Side-chain changes in an antibody Fv modelled against XamI restriction endonuclease

A binder for this site on XamI, a restriction endonuclease from Actinomycetes, faces opposite charges on one surface. A loop presents adjacent aspartates, while a nearby helix presents arginines and ends in glycines that offer little besides backbone. Covering such polar groups costs them contact with water, which the binder has to repay. Every structure and outcome described here comes from computational prediction, and none from measurement.

Target sequence: MLGSRKADIVVGLWDDRVLAIECKVSNSKVNSVKRIKNDAAVKARSWIQEFGTQLIVPAAVISGVFHPPNLLSAQADGLTIWWAHDLDQMVDWIRRTGG

Starting Fv: VH: EVQLVQSGAEVKKPGSSVKVSCKASGYTSTYALINWVRQAPGQGLEWMGEIRTYNGRTFYAQKFQGRVTITADKSTSTAYMELSSLRSEDTAVYYCARRDITPGDPSPKYYWGQGTTVTVSS VL: DIQMTQSPSSLSASVGDRVTITCRISENVYDGLAWYQQKPGKAPKLLIYAADFLQDGVPSRFSGSGSGTDFTLTISSLQPEDFATYYCQHKYKHIRTFGQGTKLEIK

Backbone model:
């Protein structure tokens, strides 16, 4: 459990922030796009309210088919998004927090 | 733009203590990592320790463990470094370096103070 | 008790030269290595962090490489403003340590 909500993966960052990761897979259904907006983004807002934007980093790792405007809306709500096929960018992002 | 202003130069006797302040001005996050680094005349850089203001964690170089105390006051955006039991080899310029935590940006951005000269002499 | 050796301790070079500075550490620090530049009377300036990330605003002629125990700072074509003292700094279990420095002088 991370605060009042559960994350799929929790990573402690080098600067003591917490990266809270939701893993989302879409099998070409539009409903999976709605679930990232209505699930991951809601968790992101809840965690930001509970812990503040500088103590927690809400994130999603996604695979499959997603509608770009819904991803952009989730990012505007404070969700950091990485594609499952390009996790090297997530690793590099984590490494930079240690600088 | 964040600027760090450190307290003024000090002359101290051996065996005494010094407390150097480092105040951030301009817009700053209350969440920061603050490092203290010193440099004796003609010598290299020496890392002394770090405080993370958002959780109060401190880390000290073993050389200074037991003699250095780093604190922060979030309400005034000011960090302090106190070094006790001073000796002549503690004569140095003392720098603070501040990294603000920026939401969504993992990259370190350090702001440095102007340095504070501490001279330890009889 | 991590030991750190920065080489060379001083170096003379000409504008346009390719310069390398090395840092060797007695323990595996993974990518926990940064490079700083310092000019006389000034605070240090971060150049490279986490072994190979270029700090914003630092010219692309600077690069870092290595991991684990052996790390290198490279300046691909030395400029007049690059004459300074360079320090590596490792981080291990949140403790940072500077190397002894490399003074880069004009030939």
């Amino acid at each position: 459990m991370l605060g009042s909500r559960k994350a799929d993966i929790v990573v402690g960052l080098w600067d003591d922030r917490v990266l809270a990761i939701e893993c989302k897979v879409s099998n070409s259904k539009v409903n999976s796009v709605k679930r990232i907006k209505n699930d991951a983004a809601v968790k992101a807002r809840s965690w930001i309210q509970e812990f503040g934007t500088q103590l927690i980093v809400p994130a999603a790792v996604i695979s499959g088919v997603f509608h770009p405007p819904n991803l952009l809306s989730a990012q505007a709500d404070g969700l950091t998004i990485w594609w499952a096929h390009d996790l090297d960018q997530m690793v590099d992002w984590i490494r930079r927090t240690g600088g | 733009e964040v600027q760090l202003v450190q307290s003024g130069a000090e002359v101290k006797k051996p065996g005494s203590s010094v407390k150097v302040s480092c105040k951030a001005s301009g817009y700053t996050s209350t969440y920061a990592l603050i490092n203290w680094v010193r440099q004796a005349p003609g010598q290299g850089l020496e890392w002394m320790g770090e405080i993370r203001t958002y959780n109060g964690r401190t880390f000290y170089a073993q050389k200074f463990q037991g003699r250095v105390t780093i604190t922060a006051d979030k309400s005034t955006s000011t960090a302090y470094m106190e070094l006790s039991s001073l000796r002549s080899e503690d004569t140095a310029v003392y720098y603070c370096a501040r990294r603000d935590i920026t939401p969504g940006d993992p990259s370190p951005k350090y702001y440095w103070g102007q340095g504070t000269t501490v001279t330890v002499s009889s | 008790d991590i030991q750190m050796t920065q080489s060379p301790s001083s170096l003379s070079a000409s504008v346009g030269d390719r310069v390398t500075i090395t840092c060797r550490i007695s323990e595996n620090v993974y990518d926990g290595l940064a490079w700083y530049q310092q000019k006389p009377g000034k605070a240090p300036k971060l150049l490279i962090y986490a072994a190979d990330f270029l700090q914003d605003g630092v010219p692309s002629r600077f690069s870092g490489s290595g991991s684990g125990t052996d790390f290198t700072l490279t300046i691909s074509s030395l400029q007049p403003e690059d004459f300074a003292t360079y320090y590596c700094q490792h981080k291990y279990k949140h403790i940072r340590t500077f190397g002894q420095g490399t003074k880069l002088e004009i030939k």

Numbering is sequential along each chain and follows no antibody scheme. In the starting model, CDR-H2 meets target Trp14, Asp15 and Asp16, CDR-H1 lies against target Gln54 and Leu55, and CDR-H3 reaches from these loops to the helix. The light chain covers the target from Asp92 to Gly99. This design serves as the initial running best.

Trial 1 changes heavy-chain Tyr54 to Asn and Ile101 to Leu, and the pair performs about level with the running best in silico. Asn54 still touches target Leu55 but lacks the tyrosine's contacts with Asp15. Leu101 stays against target Asp15 and Arg17 while releasing Gln54, and the heavy-chain Thr102 backbone gains a hydrogen bond to target Arg17. These exchanges may cancel out, and neither mutation is kept.

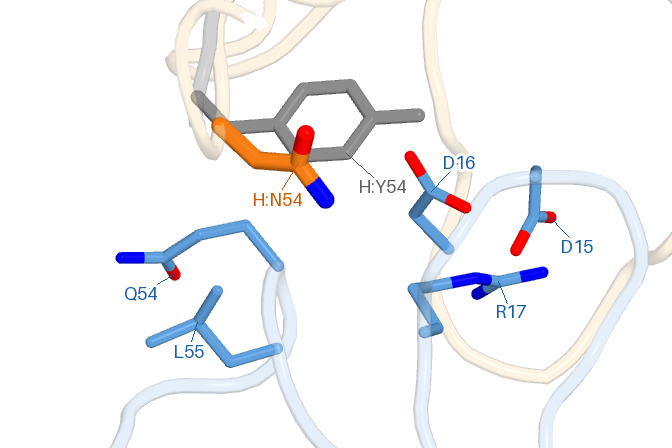
Heavy-chain Tyr54 to Asn, with the old side chain gray, the new one orange, and target Asp15, Asp16, Arg17, Gln54 and Leu55 blue. Only one of the repeated predictions is pictured each time, with dashes for its possible hydrogen bonds; some don't hold up in repeat predictions, and the text doesn't count them.

Trial 2, light-chain Tyr49 to Glu, brings a large predicted loss. This framework tyrosine rests against target Arg96 and Gly99, and the variant cannot be placed reliably. Although glutamate could in principle pair with the arginine, its charge seems a poor substitute for a broad aromatic surface.

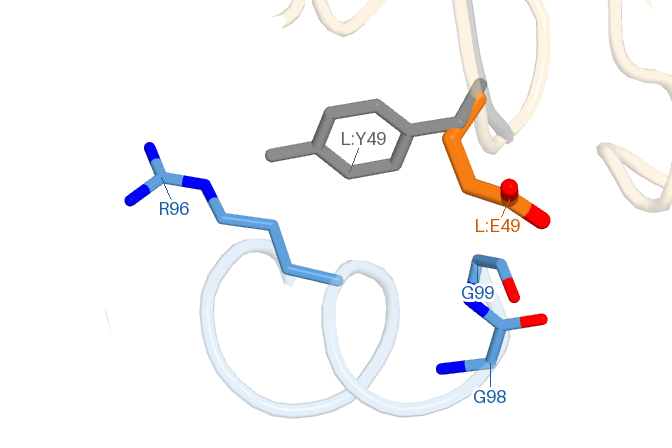
Light-chain Tyr49 to Glu, laid onto the earlier design's pose, with target Arg96, Gly98 and Gly99.

In trial 3, light-chain Phe53 to Trp underperforms severely in silico. The phenylalanine in CDR-L2 lies along target Asp92, Arg95 and Arg96, whereas the variant has no dependable binding arrangement. Both residues are aromatic, so the larger indole may simply fit the helix less well.

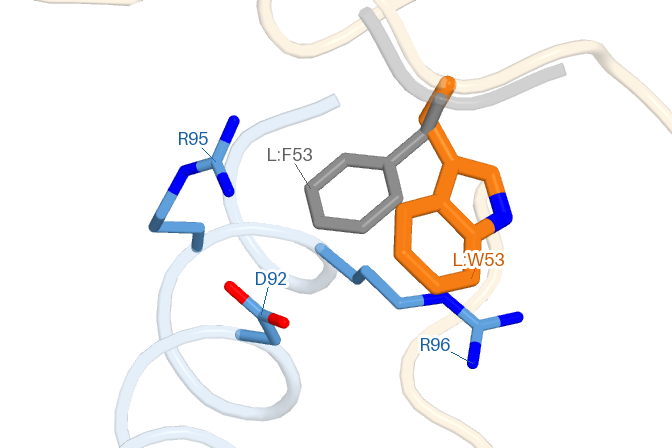
Light-chain Phe53 to Trp beside target Asp92, Arg95 and Arg96.

Trial 4 changes heavy-chain Ser107 to Tyr, and the predicted loss is large. This CDR-H3 serine only grazes target Arg96, so its contacts do not explain the result, and the variant's position is uncertain. A bulky ring might crowd the interface or reshape the loop.

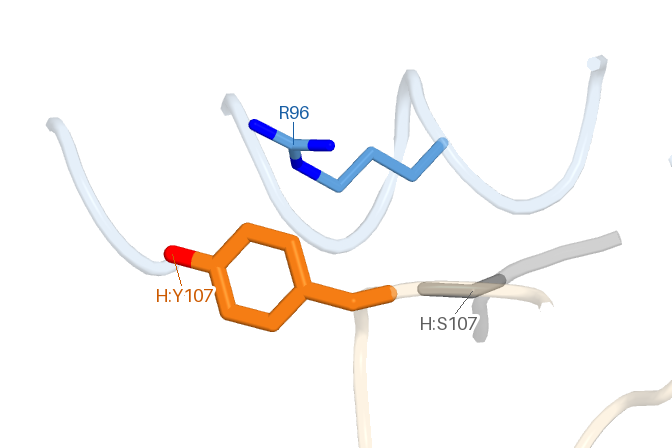
Heavy-chain Ser107 to Tyr near target Arg96.

With heavy-chain Arg57 to Gln, trial 5 underperforms in silico. The CDR-H2 arginine lies against target Asp16 and forms a salt bridge with it. Glutamine can donate hydrogen bonds but is neutral, so the missing charge is a likely cause, although the variant's model is too uncertain to show new contacts.

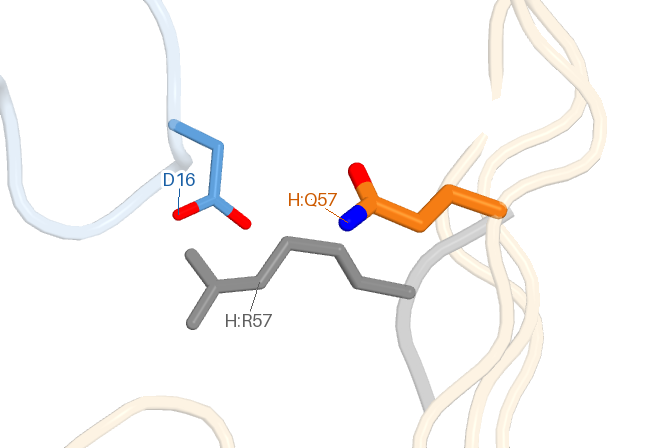
Heavy-chain Arg57 to Gln with target Asp16.

Trial 6, light-chain Arg96 to Pro, gives a steep predicted loss. From CDR-L3, the arginine donates a hydrogen bond to the backbone of target Gly99. Proline has no donor and also restricts its own backbone, and either property could explain why no convincing complex emerges.

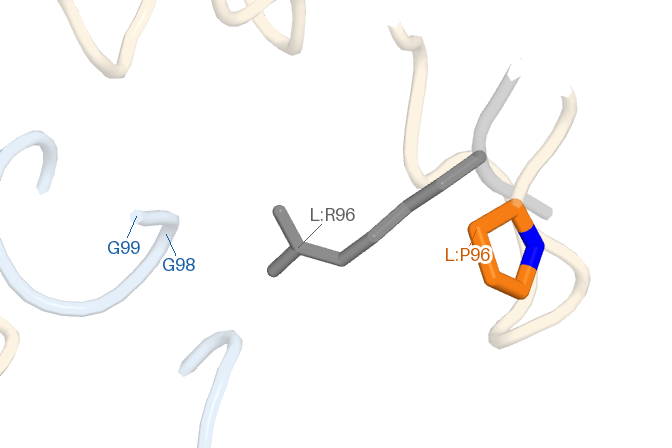
Light-chain Arg96 to Pro beside target Gly98 and Gly99.

Trial 7 combines heavy-chain Thr30 to Ile with Arg52 to Asp and underperforms by a wide margin in silico. Thr30 has no consistent target contact, while Arg52 hydrogen-bonds to the backbone of target Trp14 and forms a salt bridge with Asp16. The variant finds no reliable orientation. Repulsion between the new aspartate and the acidic loop is plausible, but the two mutations are not separated.

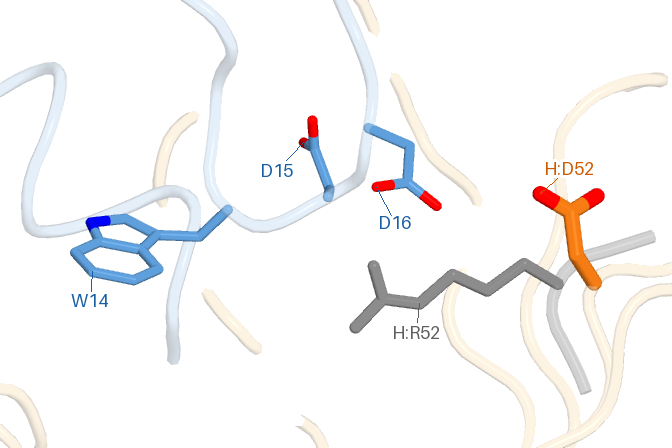
Heavy-chain Arg52 to Asp, laid onto the earlier design's pose, with target Trp14, Asp15 and Asp16.

Trial 8 changes heavy-chain Tyr31 to Arg and Gly104 to Arg, with no clear predicted change. Arg31 covers target Gln54 and Leu55 as the tyrosine does. Arg104 hydrogen-bonds to the backbone of target Gln75 and, through its own backbone, to Trp93. Other hydrogen bonds appear, but heavy-chain Tyr54 and Ile101 lose packing, which may offset them. Neither mutation is retained.

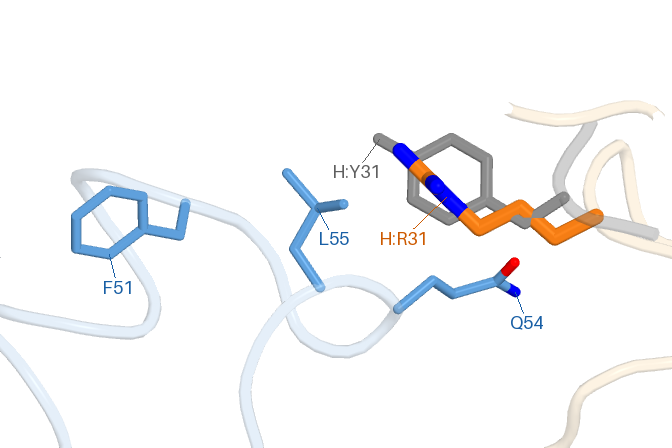
Heavy-chain Tyr31 to Arg with target Phe51, Gln54 and Leu55.

In trial 9, heavy-chain Tyr54 to Phe roughly matches the running best in silico. Without the hydroxyl, the hydrogen bond to the backbone of target Asp15 disappears, and the ring sits against Asp16 and Leu55. That bond appears dispensable in this setting. The starting design remains the running best.

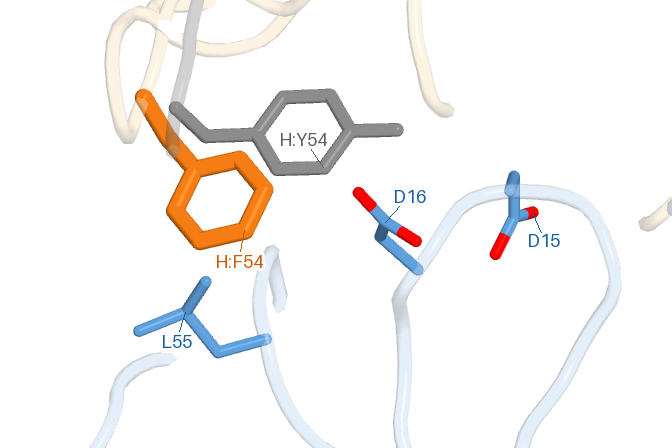
Heavy-chain Tyr54 to Phe with target Asp15, Asp16 and Leu55.

Trial 10, heavy-chain Asp105 to Gln, yields a predicted gain and becomes the running best. The CDR-H3 aspartate only brushes target Arg17, whereas the glutamine hydrogen-bonds to it through the binder's backbone. Light-chain Arg96 shifts its hydrogen bond from target Gly99 to Gly98, and heavy-chain Pro108 and Tyr110 lose contact with Gly99. Since the new bond does not use the glutamine side chain, the benefit may come from how the loop settles.

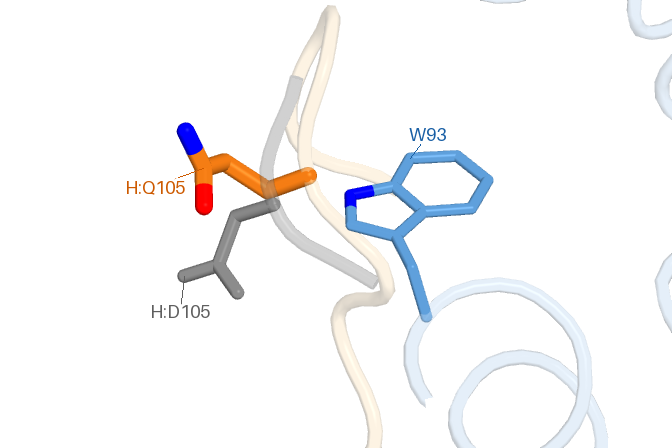
Heavy-chain Asp105 to Gln near target Trp93.

Trial 11 pairs heavy-chain Tyr54 to Asn with light-chain Lys91 to Arg and outperforms the running best in silico, so both are carried forward. Asn54 gives up target Asp15 for packing on Gln54 and a hydrogen bond to its backbone, while heavy-chain Tyr31 takes up contact with Asp15. Arg91 preserves the lysine's bond to the backbone of target Gly98 and also reaches Trp14, whose ring suits a flat guanidinium group. Heavy-chain Arg99 loses its salt bridge to target Asp15. The gain cannot be assigned to either mutation alone.

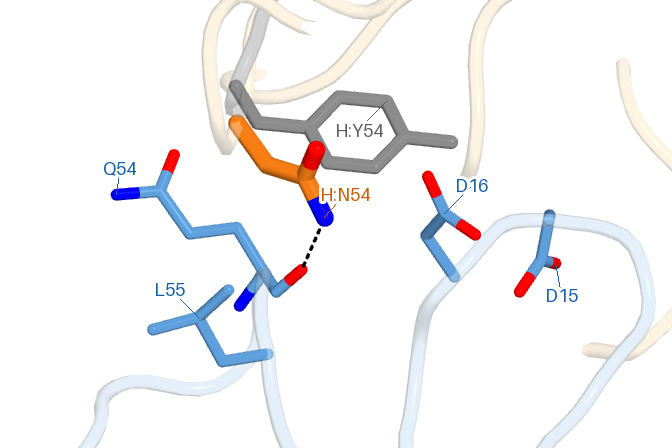
Heavy-chain Tyr54 to Asn with target Asp15, Asp16, Gln54 and Leu55.

In trial 12, heavy-chain Arg99 to Thr produces a large predicted loss. In the running best this arginine only skims target Thr97, Gly98 and Gly99, and the variant cannot be positioned with confidence. Such light contact does not account for the loss. The arginine may support the shape of CDR-H3 or supply useful charge near the acidic loop.

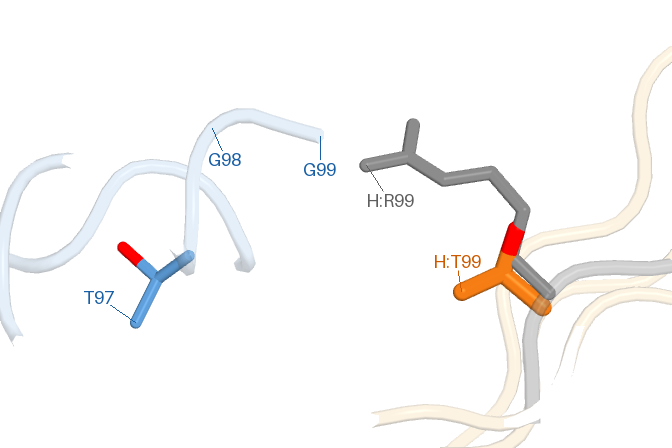
Heavy-chain Arg99 to Thr, laid onto the earlier design's pose, with target Thr97, Gly98 and Gly99.

Trial 13 changes heavy-chain Asn55 to Thr for a predicted gain, and the mutation joins the running best. Threonine retains the hydrogen bond to target Asp16 and adds packing against it, which suggests that a compact, branched donor fits well here. Contact with the backbone of target Asp15 also passes from heavy-chain Tyr31 to Asn54.

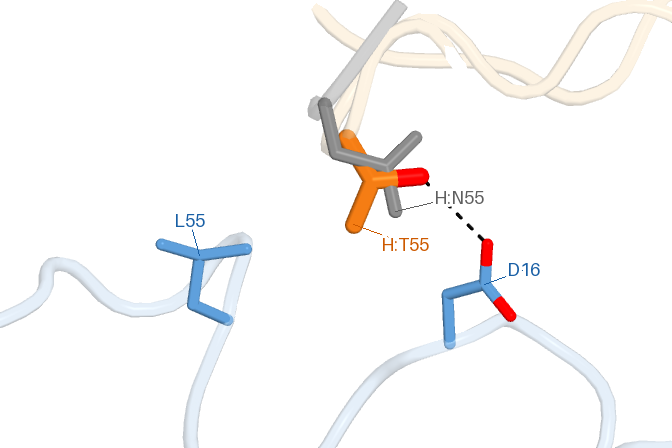
Heavy-chain Asn55 to Thr with target Asp16 and Leu55.

Trial 14, heavy-chain Gly104 to Pro, makes little difference in silico and is not kept. The glycine has only glancing contacts with target Arg17, Val57, Thr80 and Trp93, while the proline's backbone accepts a hydrogen bond from Arg17. The loop seems to tolerate a rigid residue here without profiting from it.

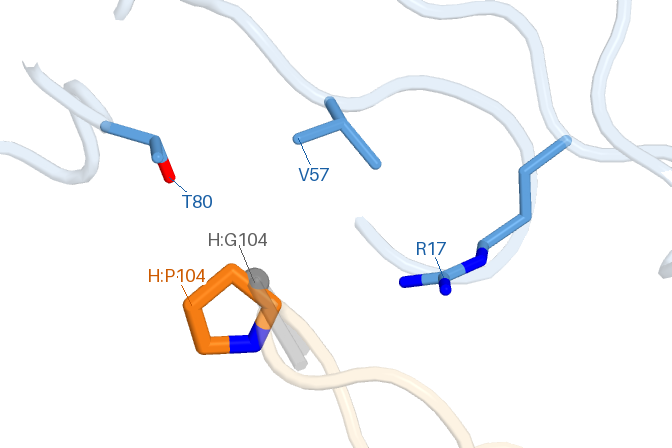
Heavy-chain Gly104 to Pro with target Arg17, Val57 and Thr80.

With heavy-chain Pro103 to Arg, trial 15 underperforms in silico. Proline rests on target Thr53, whereas arginine also reaches Ile48, Ile56 and Val57 and bonds to the Thr53 backbone. Meanwhile heavy-chain Asn54 loses its hydrogen bonds to target Asp15 and Gln54. The wider contact may fail to repay those bonds, the loss of proline's rigidity, or the cost of placing a charge among nonpolar side chains.

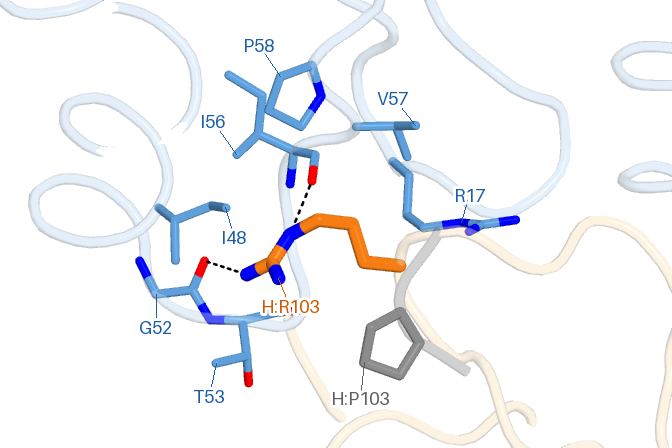
Heavy-chain Pro103 to Arg among target residues including Ile48, Thr53, Ile56 and Val57.

Trial 16 reverts heavy-chain Gln105 to Asp, and the prediction is essentially unchanged. Position 105 loses its backbone bond to target Arg17, but heavy-chain Arg99 gains contacts with target Arg96, Thr97 and Gly99, perhaps in compensation. Gln105 stays in the running best, though its earlier advantage appears to depend on the surrounding sequence.

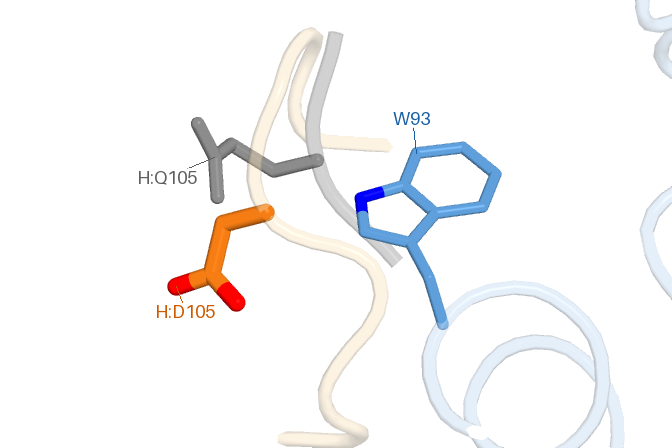
Heavy-chain Gln105 to Asp near target Trp93.

Trial 17 changes heavy-chain Arg52 to Asn and Arg57 to Gln, at a large predicted loss. Asn52 still hydrogen-bonds to target Asp16, but Gln57 makes no consistent contact, and both salt bridges vanish along with the bond to target Trp14. Heavy-chain Asn54 also lets go of target Asp15 and Gln54. Together with trial 5, this suggests that neutral amides cannot stand in for the arginines around Asp16.

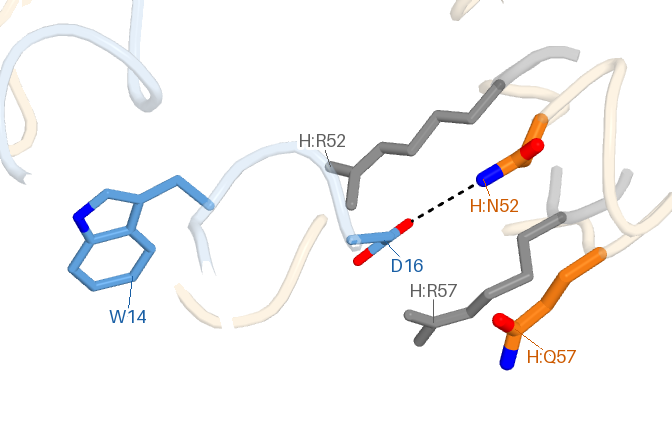
Heavy-chain Arg52 to Asn and Arg57 to Gln with target Trp14 and Asp16.

In trial 18, heavy-chain Asn54 to Ile underperforms the running best in silico. Isoleucine lies against target Asp16, Arg17 and Leu55, but its side chain cannot reproduce the asparagine's hydrogen bonds to the backbones of Asp15 and Gln54. Those bonds probably matter in this design, although the tolerance of phenylalanine in trial 9 suggests that shape and context count too.

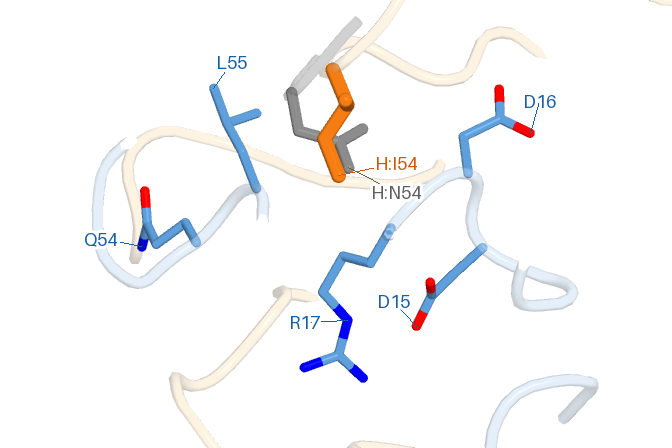
Heavy-chain Asn54 to Ile with target Asp15, Asp16, Arg17, Gln54 and Leu55.

The best design overall is the one from trial 13, carrying heavy-chain Tyr54 to Asn, Asn55 to Thr and Asp105 to Gln, together with light-chain Lys91 to Arg. It far outperforms the starting design in silico, and its interface is predicted with moderate confidence.

Final Fv: VH: EVQLVQSGAEVKKPGSSVKVSCKASGYTSTYALINWVRQAPGQGLEWMGEIRTNTGRTFYAQKFQGRVTITADKSTSTAYMELSSLRSEDTAVYYCARRDITPGQPSPKYYWGQGTTVTVSS VL: DIQMTQSPSSLSASVGDRVTITCRISENVYDGLAWYQQKPGKAPKLLIYAADFLQDGVPSRFSGSGSGTDFTLTISSLQPEDFATYYCQHRYKHIRTFGQGTKLEIK

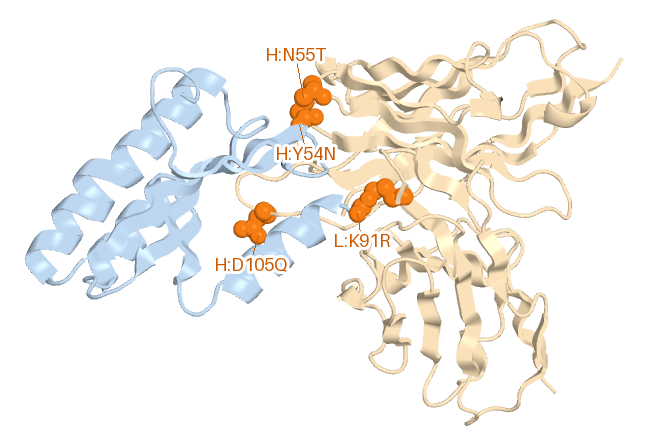
The whole final complex, with the target pale blue, the binder pale orange, and side chains that differ from the start as orange spheres.

At the target's acidic loop, the predictions favor positive charge supported by small hydrogen-bonding side chains. Heavy-chain Arg52 and Arg57 form salt bridges with target Asp16, heavy-chain Thr55 both bonds to and packs against it, and heavy-chain Asn54 links the backbones of target Asp15 and Gln54. In CDR-H3 they favor keeping Arg99, Pro103 and a small residue at 107, even though their direct contacts are modest. This loop holds target Arg17 largely through its backbone, and heavy-chain positions 104 and 105 allow some variety.

Along the target's helix, the predictions favor the aromatic rings of light-chain Tyr49 and Phe53. Light-chain Asp31 and Asp52 pair with target Arg95, though no trial tests them. Light-chain Arg91 and Arg96 donate hydrogen bonds to the backbone of target Gly98, with Arg91 supported only as part of a paired change. The changes to avoid are neutralizing or reversing the charges facing target Asp16, adding bulk at light-chain 53 or heavy-chain 107, placing glutamate at light-chain 49 or proline at light-chain 96, and trading the hydrogen bonds of heavy-chain Asn54 for broader packing.